# Mutations in a minibinder against an FAD-binding domain-containing protein

Target, an FAD-binding domain-containing protein from the Terrabacteria group (possibly a single domain of it): MRDVGLKRGRLYELMHGGRGLLLDQTGRLSVAGWADRVDHVVDESRELDVPAVLLRPDGHVAWVGEDQQDLRVLLPKWFGAAVS

Starting design, a 94-residue minibinder: NNLSIDELIKEADKKIKELAALAAQPGGKAQREQVAKQTINIIRKIFEKLDSKKEARLAHRRLMRLFKEYGASSLNDIKAEMGQFYLDFLARHQ

A model of the two together, with the target as the first chain:
Amino acid sequence: MRDVGLKRGRLYELMHGGRGLLLDQTGRLSVAGWADRVDHVVDESRELDVPAVLLRPDGHVAWVGEDQQDLRVLLPKWFGAAVS
Amino acid sequence: NNLSIDELIKEADKKIKELAALAAQPGGKAQREQVAKQTINIIRKIFEKLDSKKEARLAHRRLMRLFKEYGASSLNDIKAEMGQFYLDFLARHQ
Repeated sequence: MRDVGLKRGRLYELMHGGRGLLLDQTGRLSVAGWADRVDHVVDESRELDVPAVLLRPDGHVAWVGEDQQDLRVLLPKWFGAAVS
Repeated sequence: NNLSIDELIKEADKKIKELAALAAQPGGKAQREQVAKQTINIIRKIFEKLDSKKEARLAHRRLMRLFKEYGASSLNDIKAEMGQFYLDFLARHQ
């Protein structure tokens, strides 16, 4: 995913190789079980009119939403089984 | 031949409604995937026609409202593709 101006120049600067990123504008989501593979950034953007975005390690958008249950269904698809 | 942004959003509306109906039907997976590809293509065309970040934000908001109106979690793949088009647009129009 290319660098967008989201707090802007920083979204992709927060990406680390091999890891996903959850940009969480709600502050109410969790990546527990995948924290070894997915960074959780609680922040706000005026340009992204969505509650949260999950980015894959290649920067591609894997999920847009706000529901924890949806996120828990989606995380194994892209990042494998949760760590117990 | 060359639909306006408003006409393309209306076409997306029809396709998103169709996708929601297909999600409620057993055995509709292959048809669902075909309609999903058509929907993604319509949305891509919308973002190709936009001229400004403000227009892109408004179009994105309109389309997200449609997903809320018709969609269950079964539309998450299409929402993700639209999110990608929107972020790519923002990157190009800095």

The site combined an acidic and hydrophobic target loop (E47 to V50), the region around V61 and A62, and the N-terminal residues. Binder helix 3 faced the loop, with K53 and R61 forming salt bridges to target E47 and D49, while helix 4 lay against target V4, L48, V61 and A62. All structures and effects on binding came from computation rather than measurement.

Each step mutated the working design, the best obtained up to that point, and was compared with it. Mutations refer to the binder.

## Step 1: R92D

With R92D, predicted binding worsened. R92, on helix 4, had no stable target contact, yet the variant could not be placed confidently. The contacts did not explain this result.

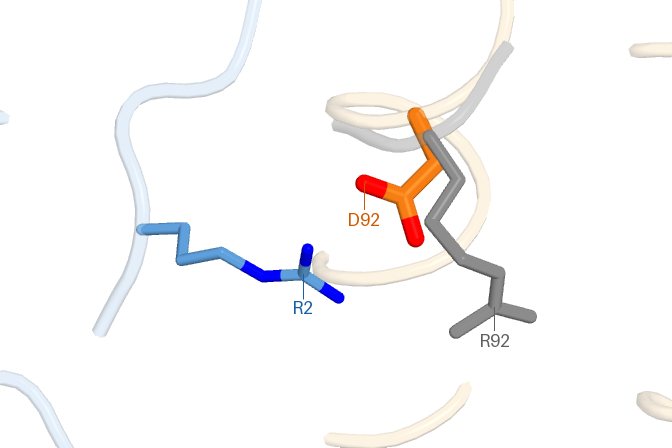
R92D near target R2, overlaid on the earlier pose, with the old side chain gray, the new one orange and target residues blue. The close-ups each come from a single predicted structure, whose polar contacts are dashed; the discussion ignores those that don't recur across predictions.

## Step 2: A80V

Against the target, A80V performed worse in the prediction. A80, on helix 4, had packed against target V61 and A62, whereas valine gave no reliable pose. Its branched side chain may have been too bulky for this close approach.

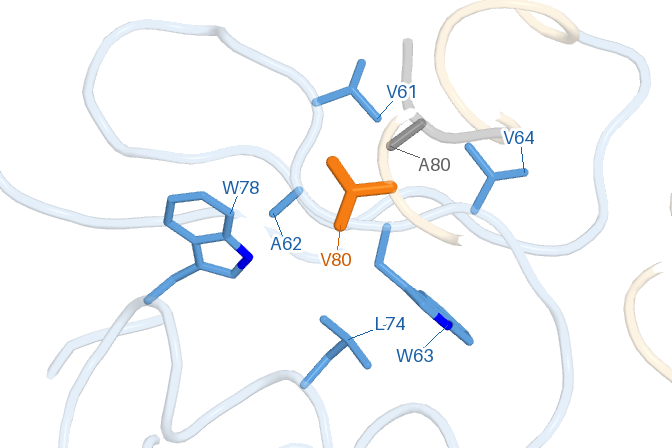
A80V beside target V61, A62, W63 and V64.

## Step 3: Y86F

Y86F was predicted to make the binder neither tighter nor looser. On helix 4, phenylalanine kept the packing against target L48 but lost the hydrogen bond to the E47 backbone, suggesting that the hydroxyl contributed little. Tyrosine was retained.

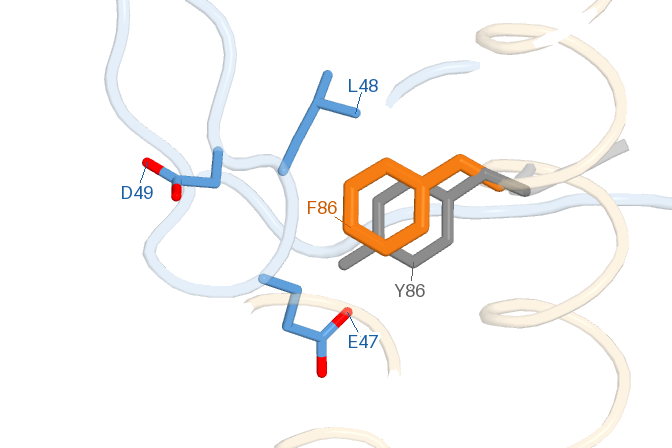
Y86F beside target E47, L48 and D49.

## Step 4: D51G and K79R

For D51G with K79R, the computed comparison came out better. Loop position 51 had no stable contact before or after. On helix 4, K79 had only grazed target V64, whereas arginine hydrogen-bonded to that backbone and formed a salt bridge with target D70. Binder K68 also paired with target E66. Arginine's multiple hydrogen-bond donors offered a plausible explanation, although neither mutation was tested alone. Both were carried forward.

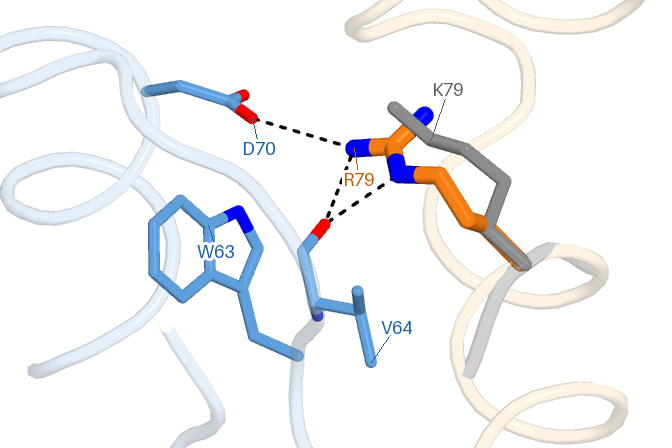
K79R beside target W63, V64 and D70.

## Step 5: R61Y

The R61Y variant looked like a far worse binder in the model. R61, on helix 3, had formed a salt bridge with target D49. Uncharged tyrosine could not supply that pairing, which may explain why no dependable pose emerged.

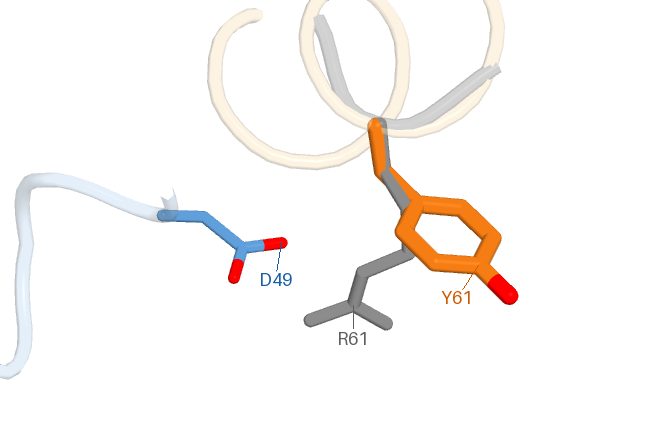
R61Y near target D49, overlaid on the earlier pose.

## Step 6: R62L and R79K

With R62L and R79K, predicted binding worsened sharply, and placement became uncertain. R62, on helix 3, had no lasting contact, while R79 had engaged target D70 and the V64 backbone. Lysine may have bridged these less well, but the two mutations could not be separated.

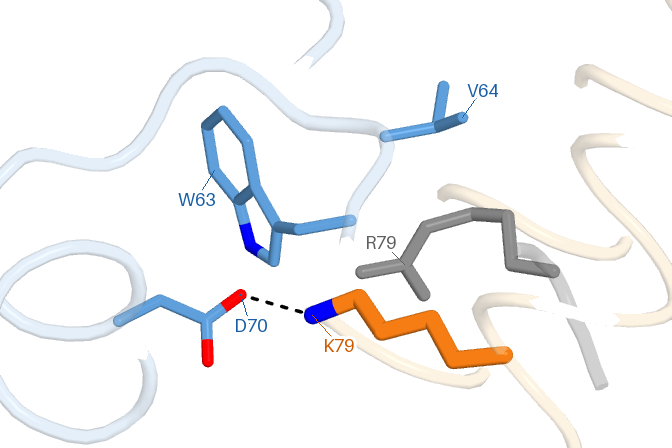
R79K beside target W63, V64 and D70.

## Step 7: L90Y

L90Y performed far worse than the working design in the prediction. L90, on helix 4, had packed against target V4, E47 and L48. Tyrosine yielded no trustworthy pose, perhaps because its shape or hydroxyl suited this patch poorly.

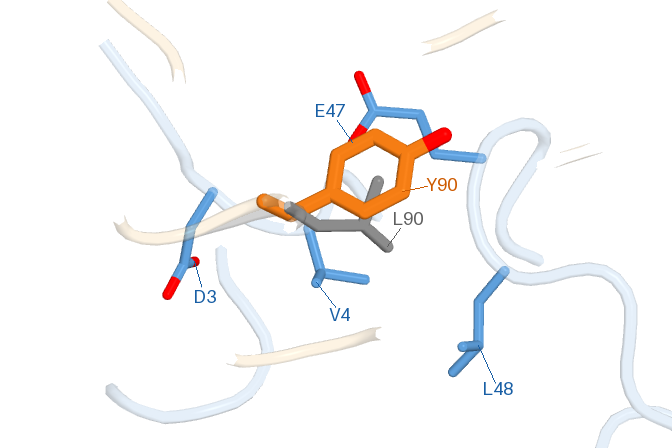
L90Y near target V4, E47 and L48, overlaid on the earlier pose.

## Step 8: R61A

R61A was predicted to make a far looser binder. Alanine removed the charge that had paired with target D49, and the complex could not be modelled confidently. Because small and large neutral residues fared alike, loss of charge seemed the likelier cause.

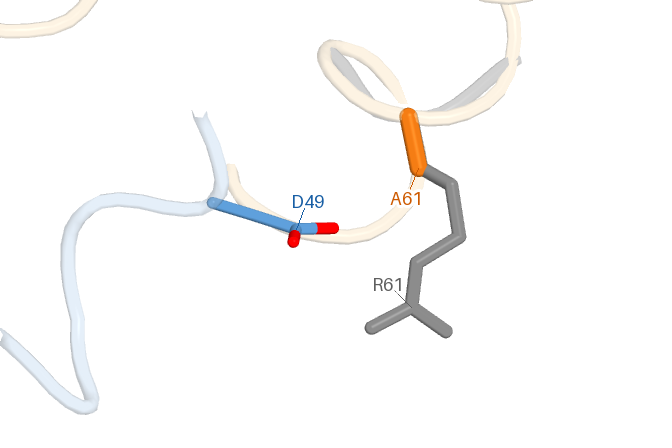
R61A near target D49, overlaid on the earlier pose.

## Step 9: Q94W

For Q94W, computed binding was about equivalent. The terminal glutamine had rested against target R2, whereas tryptophan lay on V4 and G5. Binder R57, Y86 and R92 gained hydrogen bonds to the target backbone, but K53 and Y86 lost their polar contacts with target E47, and L90 left target V4. These changes may have cancelled, and glutamine was retained.

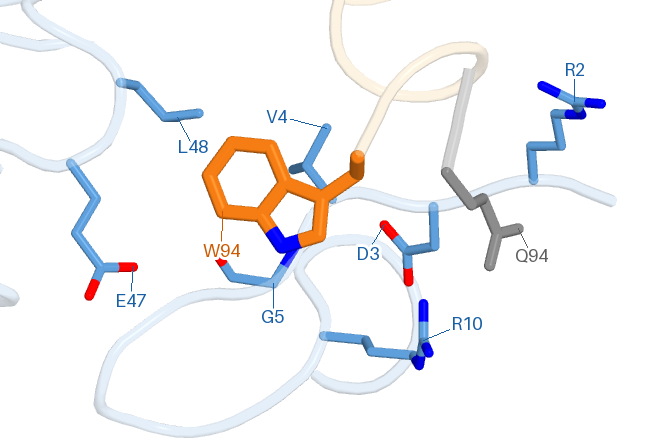
Q94W beside target R2, D3, V4 and G5.

## Step 10: L90A and Q94E

The variant with L90A and Q94E looked like a far worse binder in the model and had no reliable placement. Alanine removed most of the side chain that had covered target V4, E47 and L48, while glutamate added a charge where Q94 had touched target R2. Lost packing was a plausible cause, but neither mutation was isolated.

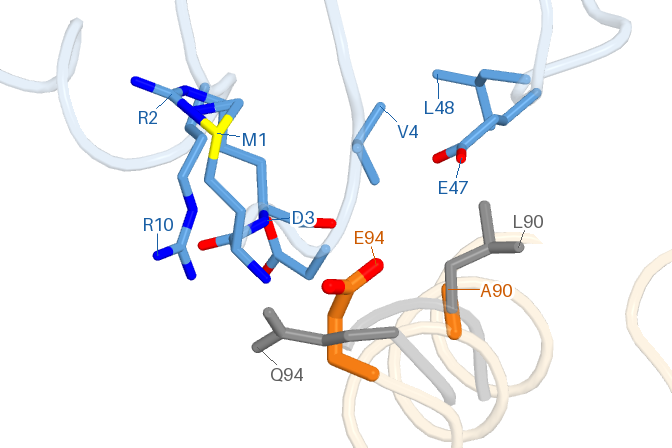
L90A and Q94E near target R2, V4, E47 and L48, overlaid on the earlier pose.

## Step 11: L90W

With L90W, predicted binding held, although the pose shifted. Tryptophan gave up leucine's contact with target V4, packed against L48 and D49, and hydrogen-bonded to the E47 backbone. Binder K53 and R61 lost their salt bridges, while R57 formed one with target D49. Bulk alone therefore seemed unable to explain the tyrosine result. Leucine was retained.

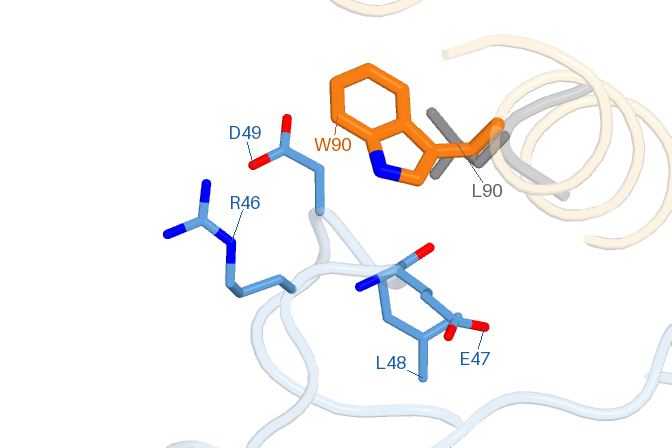
L90W beside target E47, L48 and D49, with the earlier binder overlaid on the new pose.

## Step 12: R57F

R57F performed far worse in the prediction, leaving the pose unresolved. R57, on helix 3, had lain against target D49. Even without a salt bridge, its positive charge probably suited this acidic loop better than a nonpolar ring.

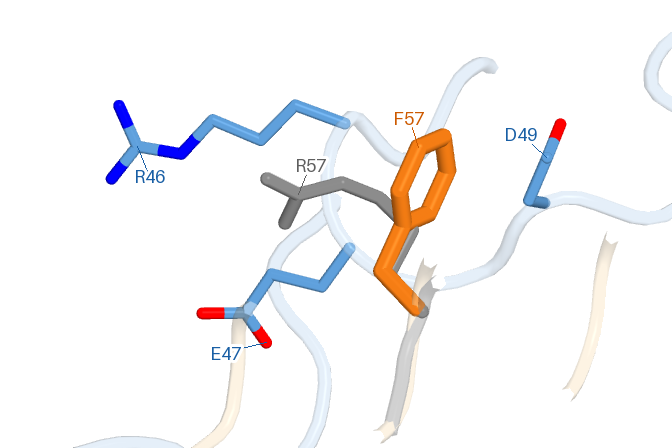
R57F near target R46, E47 and D49, overlaid on the earlier pose.

## Step 13: M64L

M64L was predicted to loosen binding. Binder M64, on helix 3, had packed against target V64, whereas leucine only brushed target D49, V50 and V64. Binder H60 also lost its packing on target V50. Methionine's longer, flexible chain probably reached this surface better.

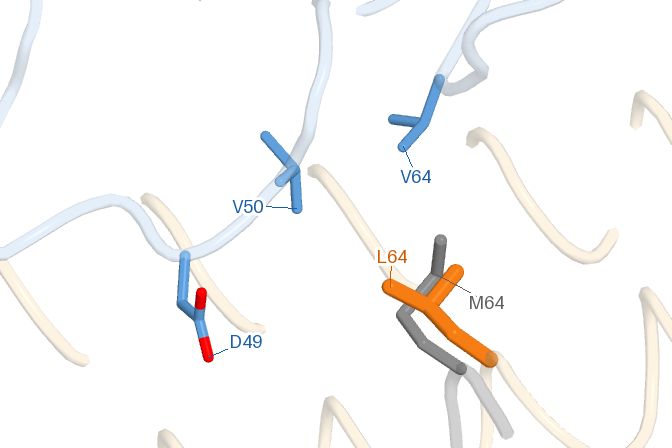
M64L beside target D49, V50 and V64.

## Step 14: L87K

For L87K, the computed comparison came out far worse, with no convincing pose. L87, on helix 4, had packed against target L48, so lysine probably introduced a charge into a hydrophobic contact.

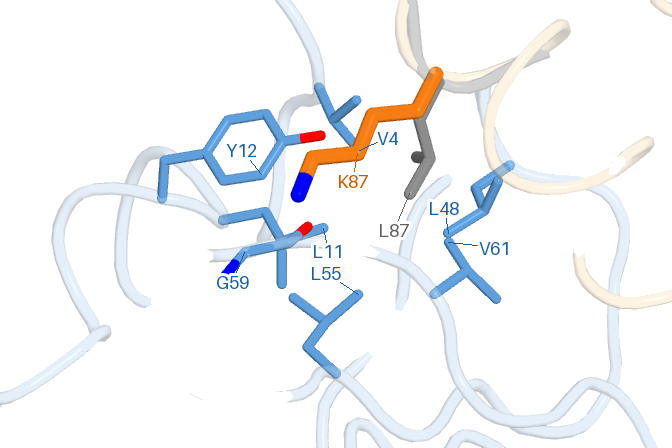
L87K near target V4, L48 and V61, overlaid on the earlier pose.

## Step 15: A91V

The A91V variant looked like a better binder in the model. On helix 4, alanine had scarcely reached target D3, whereas valine packed against R2 and D3, apparently filling unused space. Binder L87 gained target V4 and Y12, and the R92 backbone hydrogen-bonded to target R2, although L90 lost target V4. A91V was carried forward.

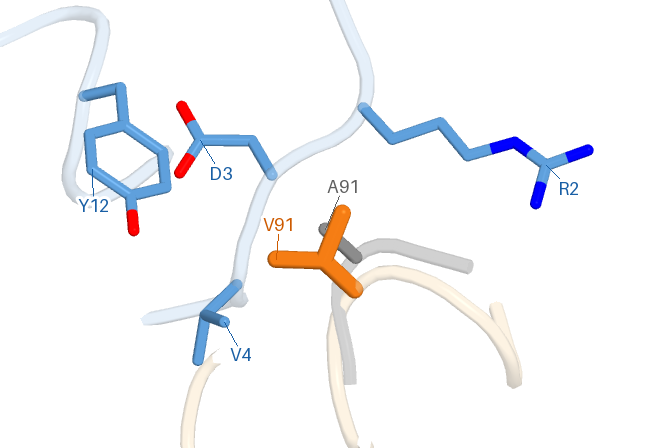
A91V beside target R2, D3, V4 and Y12.

## Step 16: A80L and V91E

With A80L and V91E, predicted binding worsened greatly, and no firm pose was obtained. A80 had lightly touched target V61, A62 and W63, and V91 had packed against target R2 and D3. Crowding at position 80 would agree with step 2, but glutamate near the acidic D3 may also have contributed.

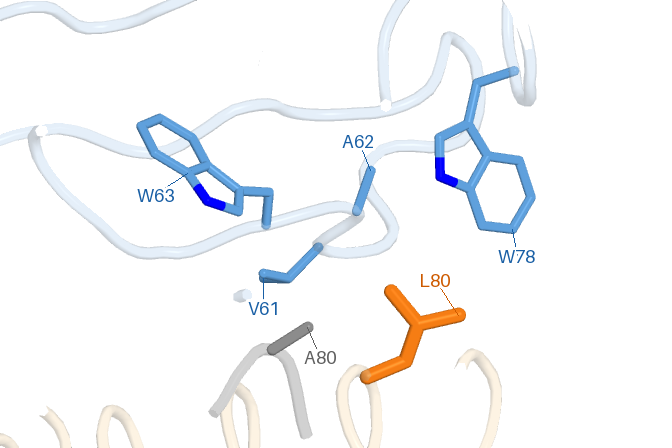
A80L beside target V61, A62, W63 and W78.

## Step 17: H60T

H60T performed far better than the working design in the prediction. On helix 3, histidine had hydrogen-bonded to the target D49 backbone, whereas threonine only skimmed D49 and V50. Binder M64 gained packing on target V50 and L90 regained target V4, while the L87 and R92 contacts added in step 15 disappeared. The smaller residue may have let its neighbors seat better, though the contacts did not fully explain so large a gain. H60T was carried forward.

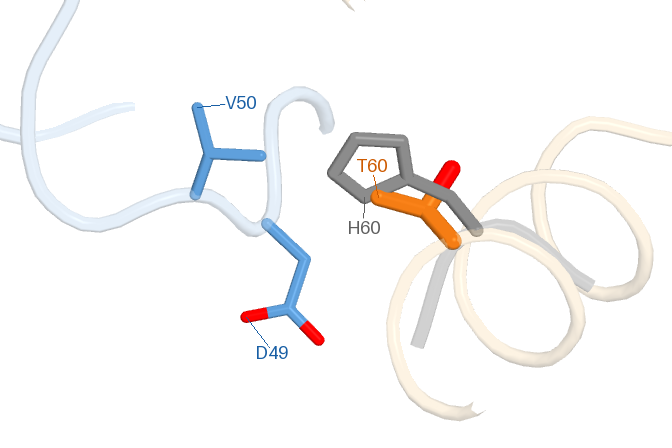
H60T beside target D49 and V50.

## Step 18: R62K

R62K was predicted to leave binding about unchanged. Neither residue made a persistent target contact, and the exchange preserved the positive charge. Arginine was retained.

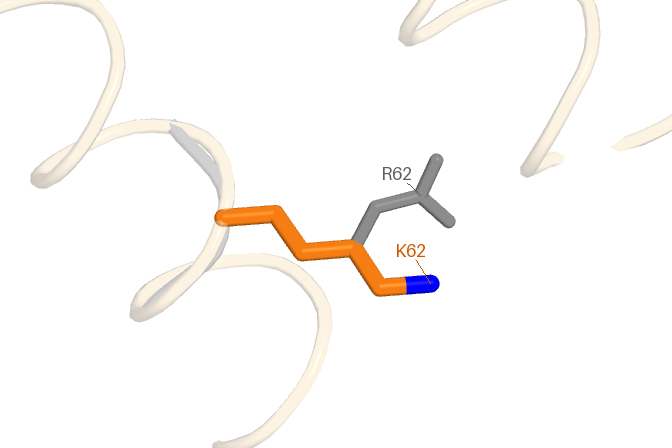
R62K, with no target residue close enough to be drawn.

## Step 19: R79Y and V91N

For R79Y with V91N, computed binding was worse. Tyrosine still packed against target V64 but lost the backbone hydrogen bond and the salt bridge to target D70, with which binder N76 also lost its hydrogen bond. Asparagine kept valine's packing on target R2 and added a hydrogen bond to the D3 backbone. The losses around D70 may have outweighed this gain, although the mutations were not separated.

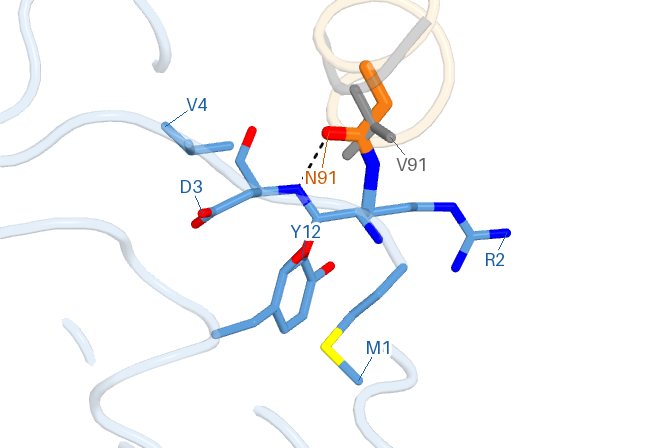
V91N beside target R2, D3 and V4.

## The best design and the target's preferences

The best design carried D51G, H60T, K79R and A91V. It was predicted to bind far better than the starting design, with a confidently modelled interface.

Final design: NNLSIDELIKEADKKIKELAALAAQPGGKAQREQVAKQTINIIRKIFEKLGSKKEARLATRRLMRLFKEYGASSLNDIRAEMGQFYLDFLVRHQ

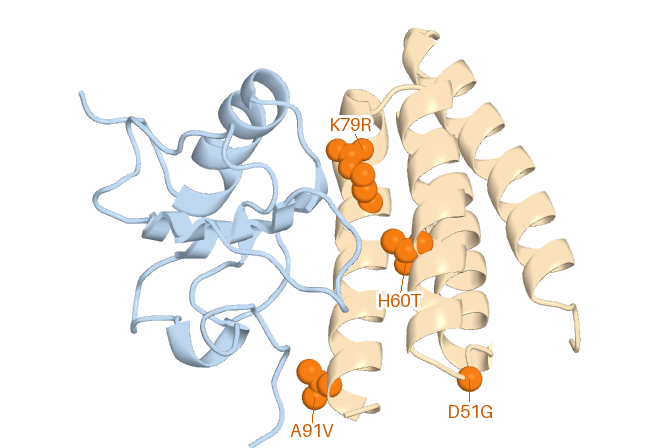
The final complex, with the target pale blue, the binder pale orange and side chains that differ from the start as orange spheres.

The predictions favored positive charge facing the target's acidic residues: binder R57 and R61 at D49, and R79 at D70, where it also bonded to the V64 backbone. Binder K53 paired with target E47 and Q84 bonded to the target V61 backbone, though neither was mutated.

Hydrophobic packing was best supplied by binder M64 on target V50 and V64, L87 on target L48 and V61, and L90 on target V4 and L48, with an aromatic ring at 86 also covering L48. Size preferences were local, with alanine favored at 80, threonine over histidine at 60, and valine over alanine at 91. Phenylalanine at 86, tryptophan at 90 or 94, and lysine at 62 were tolerated.

The predictions argued against neutral replacements at 57 or 61, added bulk at 80, leucine at 64, lysine at 87, tyrosine at 90 and aspartate at 92.